# Shaping a nanobody against antibiotic biosynthesis monooxygenase

The target, antibiotic biosynthesis monooxygenase from Actinomycetota: MVPVVNLQLRKHNKSTSKRKGVVMILEIASVEIQSDKHAEFEVAIKRAVDTILVKAKGFISFELQHGIEKADRITLLIRWETLDDHMVAFRQSDQYTKWREIIEPYFASTPQVDHWNQIFTA

The starting nanobody, numbered sequentially along its chain: QVKLEESGGGLVQAGRSLRLSCAASEHTDSISFMGWFRQAPGKERESVAVIMTGSGYTSYADSVKGRFTISRDNAKKTLYLQMNSLKPEDTAVYYCAAVGSDMFDEFSWGQGTQVTVSS

Co-folded model of the target and the binder:
């Protein structure tokens, strides 16, 4: 006789808590790694992520993708809570300097960085 | 490195308006991101408003939304901050900053302009 008492409360809690006006930002950079440096790079960047990047304000997640069409190409995908967390807070920190020192030597060239808003996922 | 010079600061009564300007002296076509920052006495520097120069995408601190507007004059390569309904809490040194789109480009900063809002 009381099967429907809490349906609205559960729906309300789930839908309102997901959309509080915070928009995650995806940072993407694609770069070629020096041809004979891939194994060393992968070790170095994993350490840099684990010891530096995960501690950054607003950091959410990191992915490293290896290109299929071009063997030397990799793509960094980094999710931030806000654009300012990446472009202001991180880019002006001592953490950024250490991050750069670890990863930049492996790049064949310096990539541009783009930022993306997620439209949807499926 | 781009040189940035702020102007337009001063003493103003609460509720009034000011417009800050930031002039860039060279290499302005390489700038992809600009912003206004402020630092009040005894506090850390904070972001106030930012703009992506290509798309015009903007973002504001919650404390200034609806009162401040960032804009850029494309022809003059000048950044503006229109500050309306000023409050004593807006008292700070205001800095202009700019950076390019390459992963390791470094930020350029202006010298700052003082804004003082009296009650």
């Amino acid at each position: 006789m009381v099967p429907v008492v809490n349906l609205q409360l559960r729906k309300h809690n789930k839908s309102t808590s997901k959309r509080k006006g915070v928009v995650m930002i995806l940072e993407i950079a694609s770069v070629e790694i020096q041809s004979d440096k891939h194994a060393e790079f992968e070790v170095a960047i994993k350490r840099a992520v684990d010891t530096i990047l995960v501690k950054a304000k607003g950091f959410i997640s990191f992915e490293l993708q290896h290109g299929i069409e071009k063997a030397d190409r990799i793509t960094l995908l980094i999710r931030w809570e806000t654009l300012d967390d990446h472009m202001v807070a991180f880019r002006q920190s001592d953490q950024y300097t250490k991050w750069r020192e670890i990863i930049e030597p492996y790049f064949a060239s310096t990539p541009q960085v783009d930022h993306w808003n997620q439209i949807f996922t499926a | 490195q781009v040189k940035l010079e702020e102007s337009g600061g001063g003493l103003v009564q609460a509720g009034r308006s000011l417009r800050l300007s930031c002039a860039a002296s060279e290499h302005t076509d390489s700038i992809s991101f600009m912003g206004w920052f402020r630092q009040a006495p005894g506090k850390e520097r904070e972001s106030v408003a930012v703009i992506m120069t290509g798309s015009g995408y903007t973002s504001y601190a919650d404390s200034v939304k609806g009162r401040f507007t960032i804009s850029r004059d494309n022809a003059k390569k000048t950044l503006y901050l229109q500050m309306n309904s000023l409050k004593p809490e807006d008292t700070a040194v205001y800095y202009c900053a700019a950076v390019g789109s390459d992963m390791f480009d470094e930020f350029s900063w202006g010298q700052g302009t003082q804004v003082t809002v009296s009650s």

Every structure and binding change here is a computational prediction, not an observation.

## Candidate 1

Q: Going by the prediction, would we regret ordering V99I/F107L?

A: Probably; predicted binding gets much worse. In the starting binder's CDR3, V99 grazes target M87 and R91, while F107 rests against M87, R91 and Q92. The mutant has no reliable placement. Leucine may cover this helix less well than a flat ring, or isoleucine may crowd it. The starting design remains the current lead.

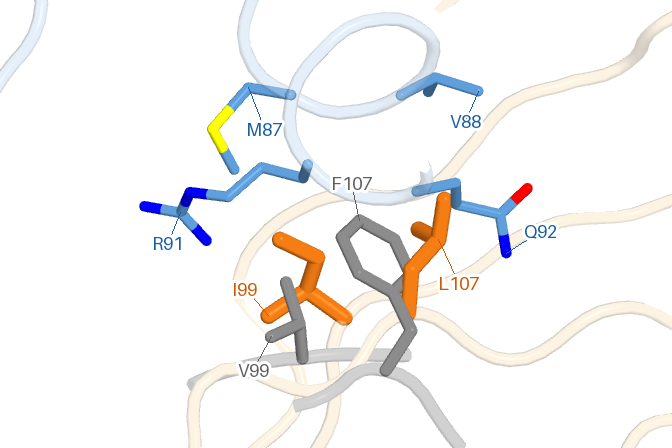
Binder F107L/V99I near target M87, V88, R91 and Q92, with old side chains gray, new ones orange and target residues blue. These views use one predicted model apiece and draw its polar contacts as dashes; some don't hold up in repeat predictions, and the text doesn't count them.

## Candidate 2

Q: If you tried F33L/E106W, what would you expect for binding?

A: A steep predicted decline. Binder F33, in CDR1, covers the target's hydrophobic L83, M87 and V88, and E106, in CDR3, forms a salt bridge with target R100. With the first side chain shrunk and the second uncharged, the model finds no convincing complex. Either loss could be responsible.

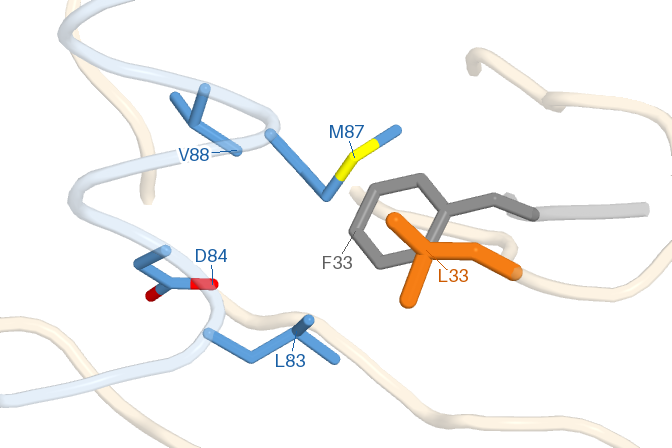
Binder F33L beside target L83, D84, M87 and V88.

## Candidate 3

Q: How would you describe the predicted impact of Y57F/F104S?

A: Strongly negative, most likely. Binder Y57, in CDR2, leans on target L83, and F104, in CDR3, nestles among target Y96, R100, I103, E104 and F107. The mutant's position is uncertain. Serine cannot fill a phenylalanine's space, so it is a likelier cause than the hydroxyl lost at 57.

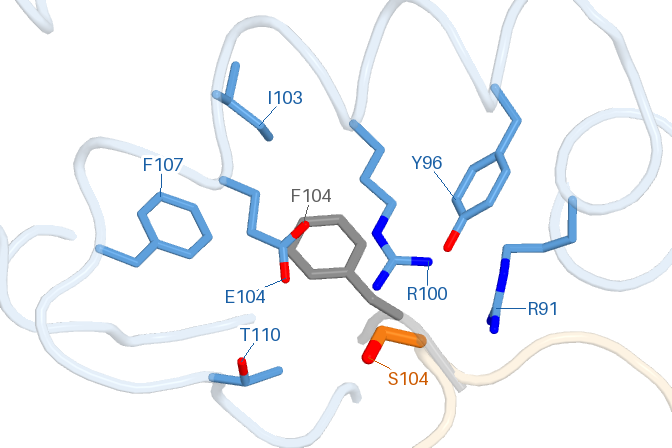
Binder F104S, laid onto the earlier design's pose, among target Y96, R100, I103, E104 and F107.

## Candidate 4

Q: Is S101R/F104D an order we would regret?

A: Probably; computed binding falls sharply. Binder S101, in CDR3, hydrogen-bonds to target Q112 and pairs backbone to backbone with V113. No dependable pose survives the mutations. Arginine may be too bulky here, and aspartate at binder 104 would put a negative charge in a largely hydrophobic pocket beside target E104.

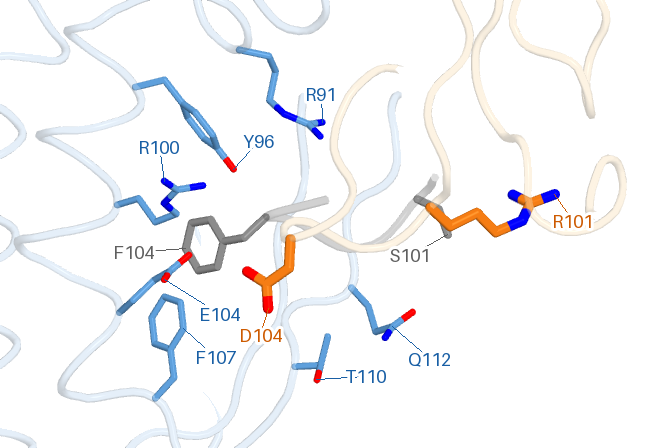
Binder F104D/S101R near target Y96, R100, E104, F107 and Q112.

## Candidate 5

Q: What outcome would you anticipate from V50H/E106W?

A: A large drop in predicted binding. Binder V50, in CDR2, only brushes target D84, and E106W again removes the charge partner of target R100. The model cannot place this mutant with confidence. Both candidates carrying E106W fare badly, which casts suspicion on it, although neither tests it alone.

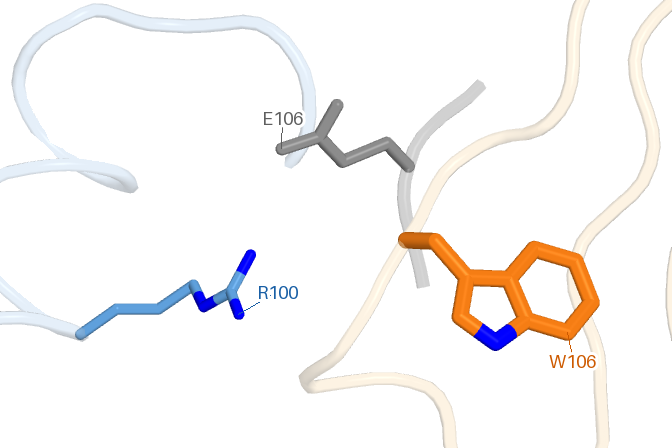
Binder E106W beside target R100.

## Candidate 6

Q: What effect would D105Q/F107Y have on modelled binding?

A: A negative one, most likely. In CDR3, Q105 keeps the backbone hydrogen bond that D105 makes to target R91. Y107 stays against R91 and bonds to the target's M87 backbone, but gives up the old ring's packing with M87 and Q92.

Binder M103 and F104 gain some packing, yet M103 leaves target F107 and binder S101 loses its bonds to Q112 and V113. The loop seems to shift at a net cost.

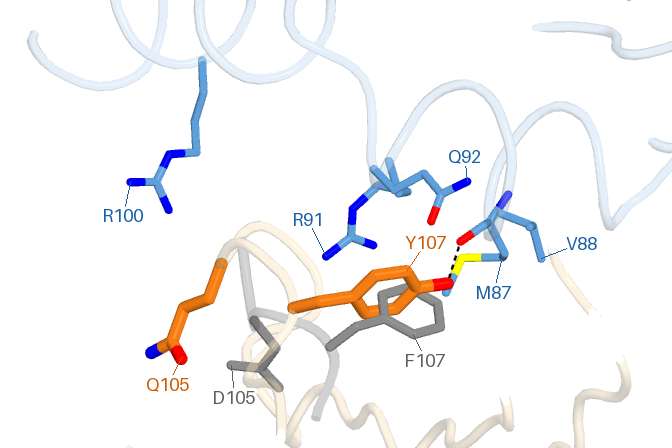
Binder F107Y/D105Q near target M87, V88, R91, Q92 and R100.

## Candidate 7

Q: Would we be sorry to have ordered V50T/Y57L?

A: No, it improves predicted binding. Threonine is about the size of valine, but its hydroxyl turns a glancing contact with target D84 into a hydrogen bond. That plausibly drives the gain, since L57 has less contact with target L83 than tyrosine does, and binder S101 loses its bond to Q112. Both mutations go forward in the current lead.

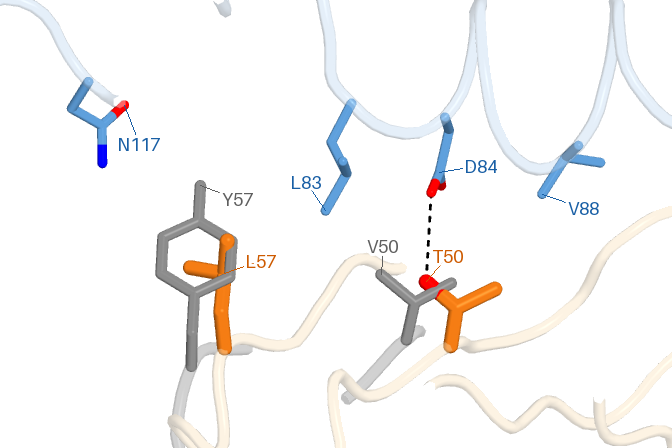
Binder V50T/Y57L near target L83, D84, V88 and N117.

## Candidate 8

Q: If you tried S101Q/D102A, what would you expect?

A: An improvement in computed binding. Q101 keeps the backbone pairing with target V113, and its longer side chain adds hydrogen bonds to the V113 backbone and D114. Next along CDR3, A102 skims target R91, T110, P111 and Q112, just as aspartate does. The new bonds may help, as may shedding a charge that has no salt bridge. This becomes the current lead.

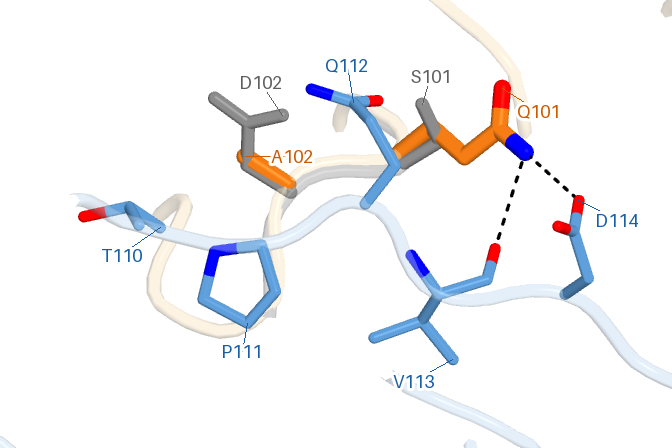
Binder S101Q/D102A along target T110, P111, Q112, V113 and D114.

## Candidate 9

Q: How would you describe the impact of T50V/A102D?

A: Negative, according to the prediction. Both mutations restore starting residues. V50 cannot hydrogen-bond to target D84 and merely grazes it and V88, while D102 settles against target T110. The decline fits a useful hydroxyl at 50, an unwelcome charge at 102, or both.

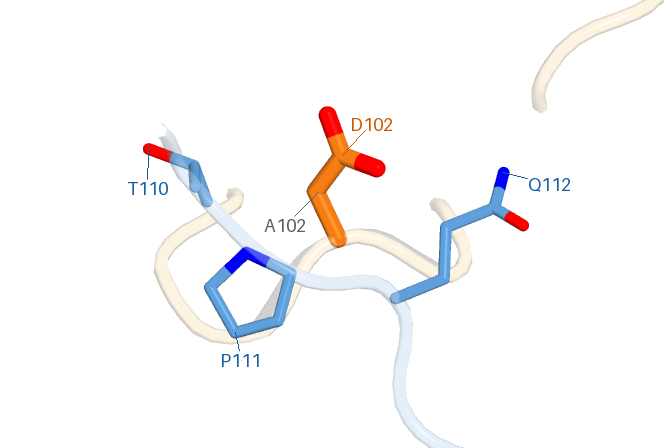
Binder A102D beside target T110, P111 and Q112.

## Candidate 10

Q: Is Q101S/A102Y something we would regret ordering?

A: No, modelled binding improves. Serine gives up glutamine's extra bonds to target V113 and D114, but keeps the backbone pairing and regains Q112. Where alanine hardly reaches, Y102 lies across target T110, P111 and Q112, and binder F104 gains packing with target Y96.

This becomes the current lead. It outranks candidate 7 and differs from it only by D102Y, so tyrosine earns credit, probably for covering that loop with its broad ring.

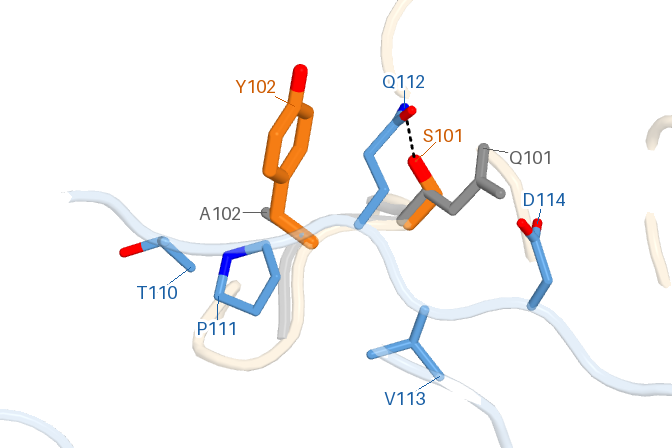
Binder Q101S/A102Y along target T110, P111, Q112, V113 and D114.

## Candidate 11

Q: What would you anticipate for binding with S101G/Y102P?

A: A severe predicted decline. The mutations remove the hydroxyl that can bond to target Q112 and the ring covering T110 to Q112, and no trustworthy complex emerges. Flexible glycine followed by constrained proline may also distort the backbone that pairs with the target.

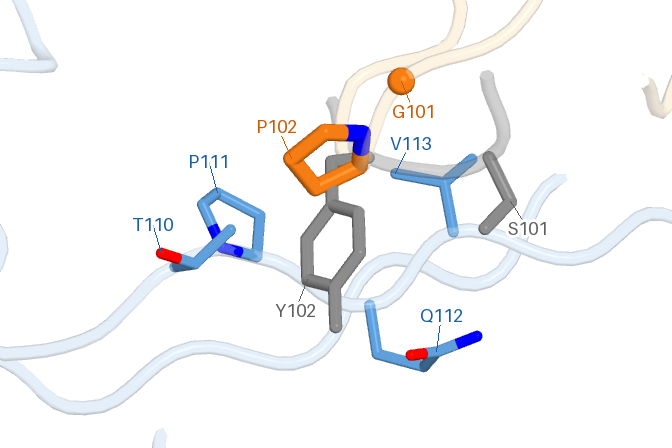
Binder Y102P/S101G near target T110, P111, Q112 and V113.

## Candidate 12

Q: How would you sum up the effect of S59N/S101L?

A: Very negative for predicted binding. Binder S59, in CDR2, hydrogen-bonds to target D84, whereas N59 only presses against it. L101 loses both the Q112 bond and the backbone pairing, keeping just a faint touch on V113. Binder F104 also slips off target Y96. Losing polar anchors in separate regions could explain the size of the fall.

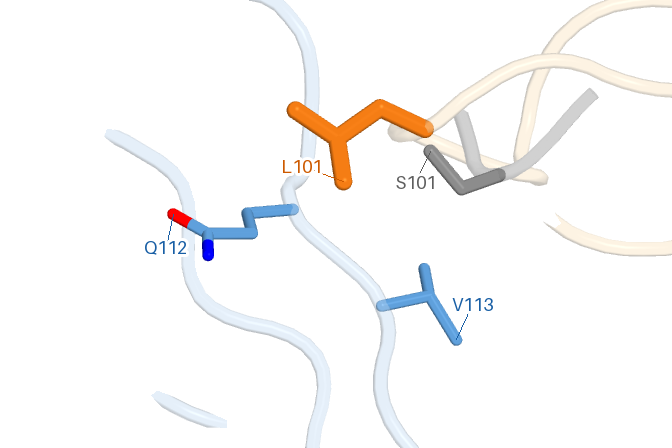
Binder S101L beside target Q112 and V113.

## Candidate 13

Q: Would ordering S101G/D105N be cause for regret?

A: Probably; predicted binding gets worse. G101 still pairs with target V113 but has no side chain for Q112. N105 keeps the backbone bond to target R91, though its lost charge may have complemented that arginine. Binder F104 loses packing with target Y96 and T110. Since glycine permits a pose here, proline looks the more disruptive part of candidate 11.

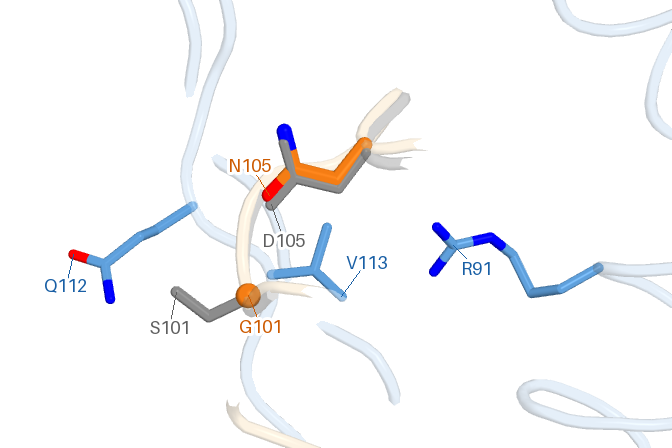
Binder S101G/D105N near target R91, Q112 and V113.

## Candidate 14

Q: Suppose you tried F33I/L57T. What would you expect?

A: Much weaker computed binding. Binder F33 spans target M87 and V88, but I33 holds only M87. T57 loses leucine's light contact with target L83. Binder F107 picks up M87, while M103 loses its backbone bond to target Y96. The smaller side chains probably leave the hydrophobic helix face poorly covered.

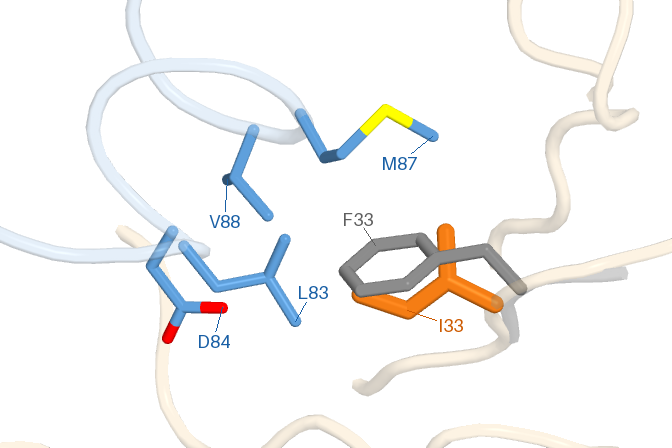
Binder F33I beside target L83, D84, M87 and V88.

## Candidate 15

Q: How would you describe the impact of M103V/F104E?

A: Strongly negative in the prediction. Binder M103, in CDR3, fits against target F107, P111 and V113, while its backbone bonds to R91, Y96 and P111. The mutant has no credible pose. Valine lacks methionine's reach, and glutamate brings charge into the pocket that binder F104 fills, so both are plausible causes.

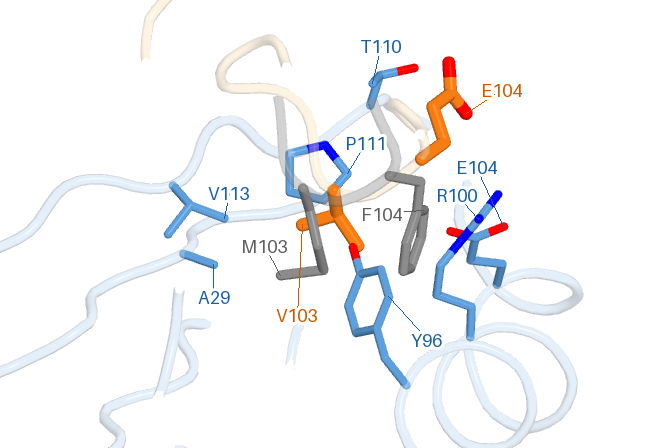
Binder M103V/F104E among target A29, Y96, R100, E104, P111 and V113.

## Candidate 16

Q: Is S101P/Y102D an order we would come to regret?

A: Probably; modelled binding declines. P101 preserves the backbone pairing with target V113, but swaps the hydrogen bond to Q112 for simple packing. D102 keeps only T110 from the stretch that tyrosine covers. This agrees with the earlier preference for tyrosine over aspartate, though proline may share the cost.

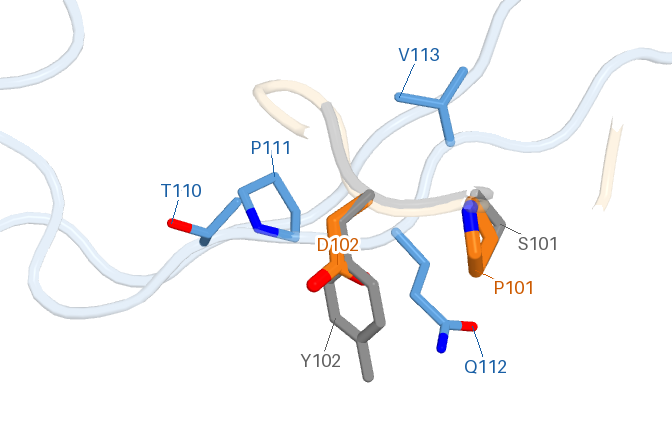
Binder Y102D/S101P along target T110, P111, Q112 and V113.

## Candidate 17

Q: What outcome would you anticipate from F33V/T50N?

A: A large decline in predicted binding. Like isoleucine, V33 keeps target M87 and loses V88. N50 is polar, yet it drops threonine's hydrogen bond and close fit with target D84, suggesting that geometry matters as well as polarity. Binder F104 gains a backbone bond to target Y96, and binder F107 gains V88 and R91, apparently without compensating.

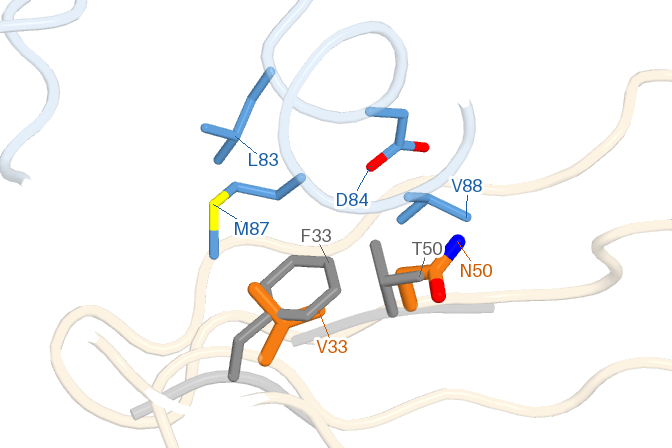
Binder F33V/T50N near target L83, D84, M87 and V88.

## Candidate 18

Q: How would you judge the effect of S59T/F104L?

A: Strongly negative, the model predicts. T59 keeps the hydrogen bond to target D84 and adds packing. L104 still meets target R100, E104 and F107, but loses Y96, I103, T110 and the backbone bond to R100. Leucine is therefore the likelier cause: this pocket seems to need a ring's size and shape as well as hydrophobicity.

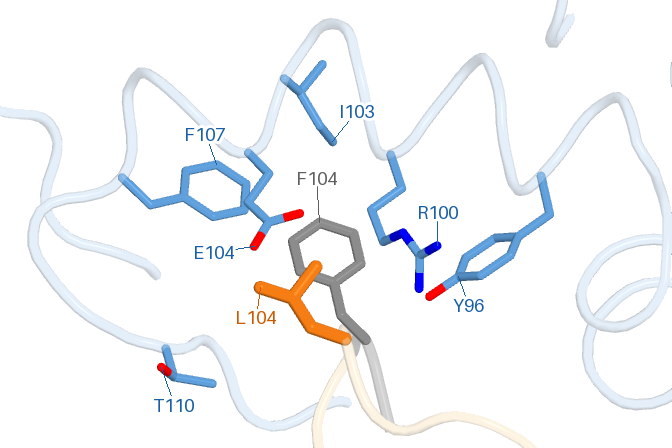
Binder F104L among target Y96, R100, I103, E104, F107 and T110.

## What this target wants

The best design is candidate 10, which carries V50T/Y57L/D102Y relative to the start. It has a confidently modelled interface and is predicted to bind far better.

Its sequence: QVKLEESGGGLVQAGRSLRLSCAASEHTDSISFMGWFRQAPGKERESVATIMTGSGLTSYADSVKGRFTISRDNAKKTLYLQMNSLKPEDTAVYYCAAVGSYMFDEFSWGQGTQVTVSS

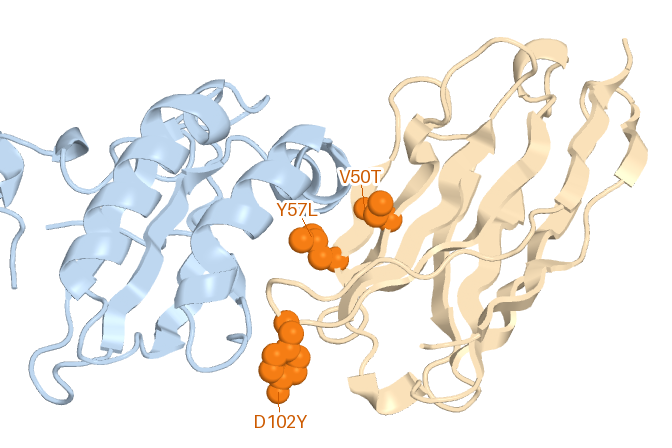
The final complex, with the target pale blue, the binder pale orange and side chains that differ from the start as orange spheres.

Because mutations come in pairs, most single-position preferences are inferences. In CDR3, the predictions favor phenylalanine at binder 104 for the pocket around target Y96, R100 and F107, methionine at 103 reaching P111 and V113, and tyrosine at 102 across T110 to Q112. Position 101 should preserve backbone pairing with target V113, preferably with a hydrogen-bonding side chain such as serine or glutamine. Keeping binder D105 near target R91, E106 paired with R100 and F107 against Q92 also looks favorable.

Along the target helix from L83 to Q92, the predictions favor phenylalanine at binder 33 over M87 and V88, with small hydroxyl side chains, T50 and S59, bonding to D84. Binder M52 covers target L83, and framework F37 and W109 meet Q92, though these three are untested.

The predictions argue against smaller side chains at binder 33, small, aliphatic or acidic ones at 104, aspartate or proline at 102, and mutations that give up the polar contacts with target D84, R100 or V113.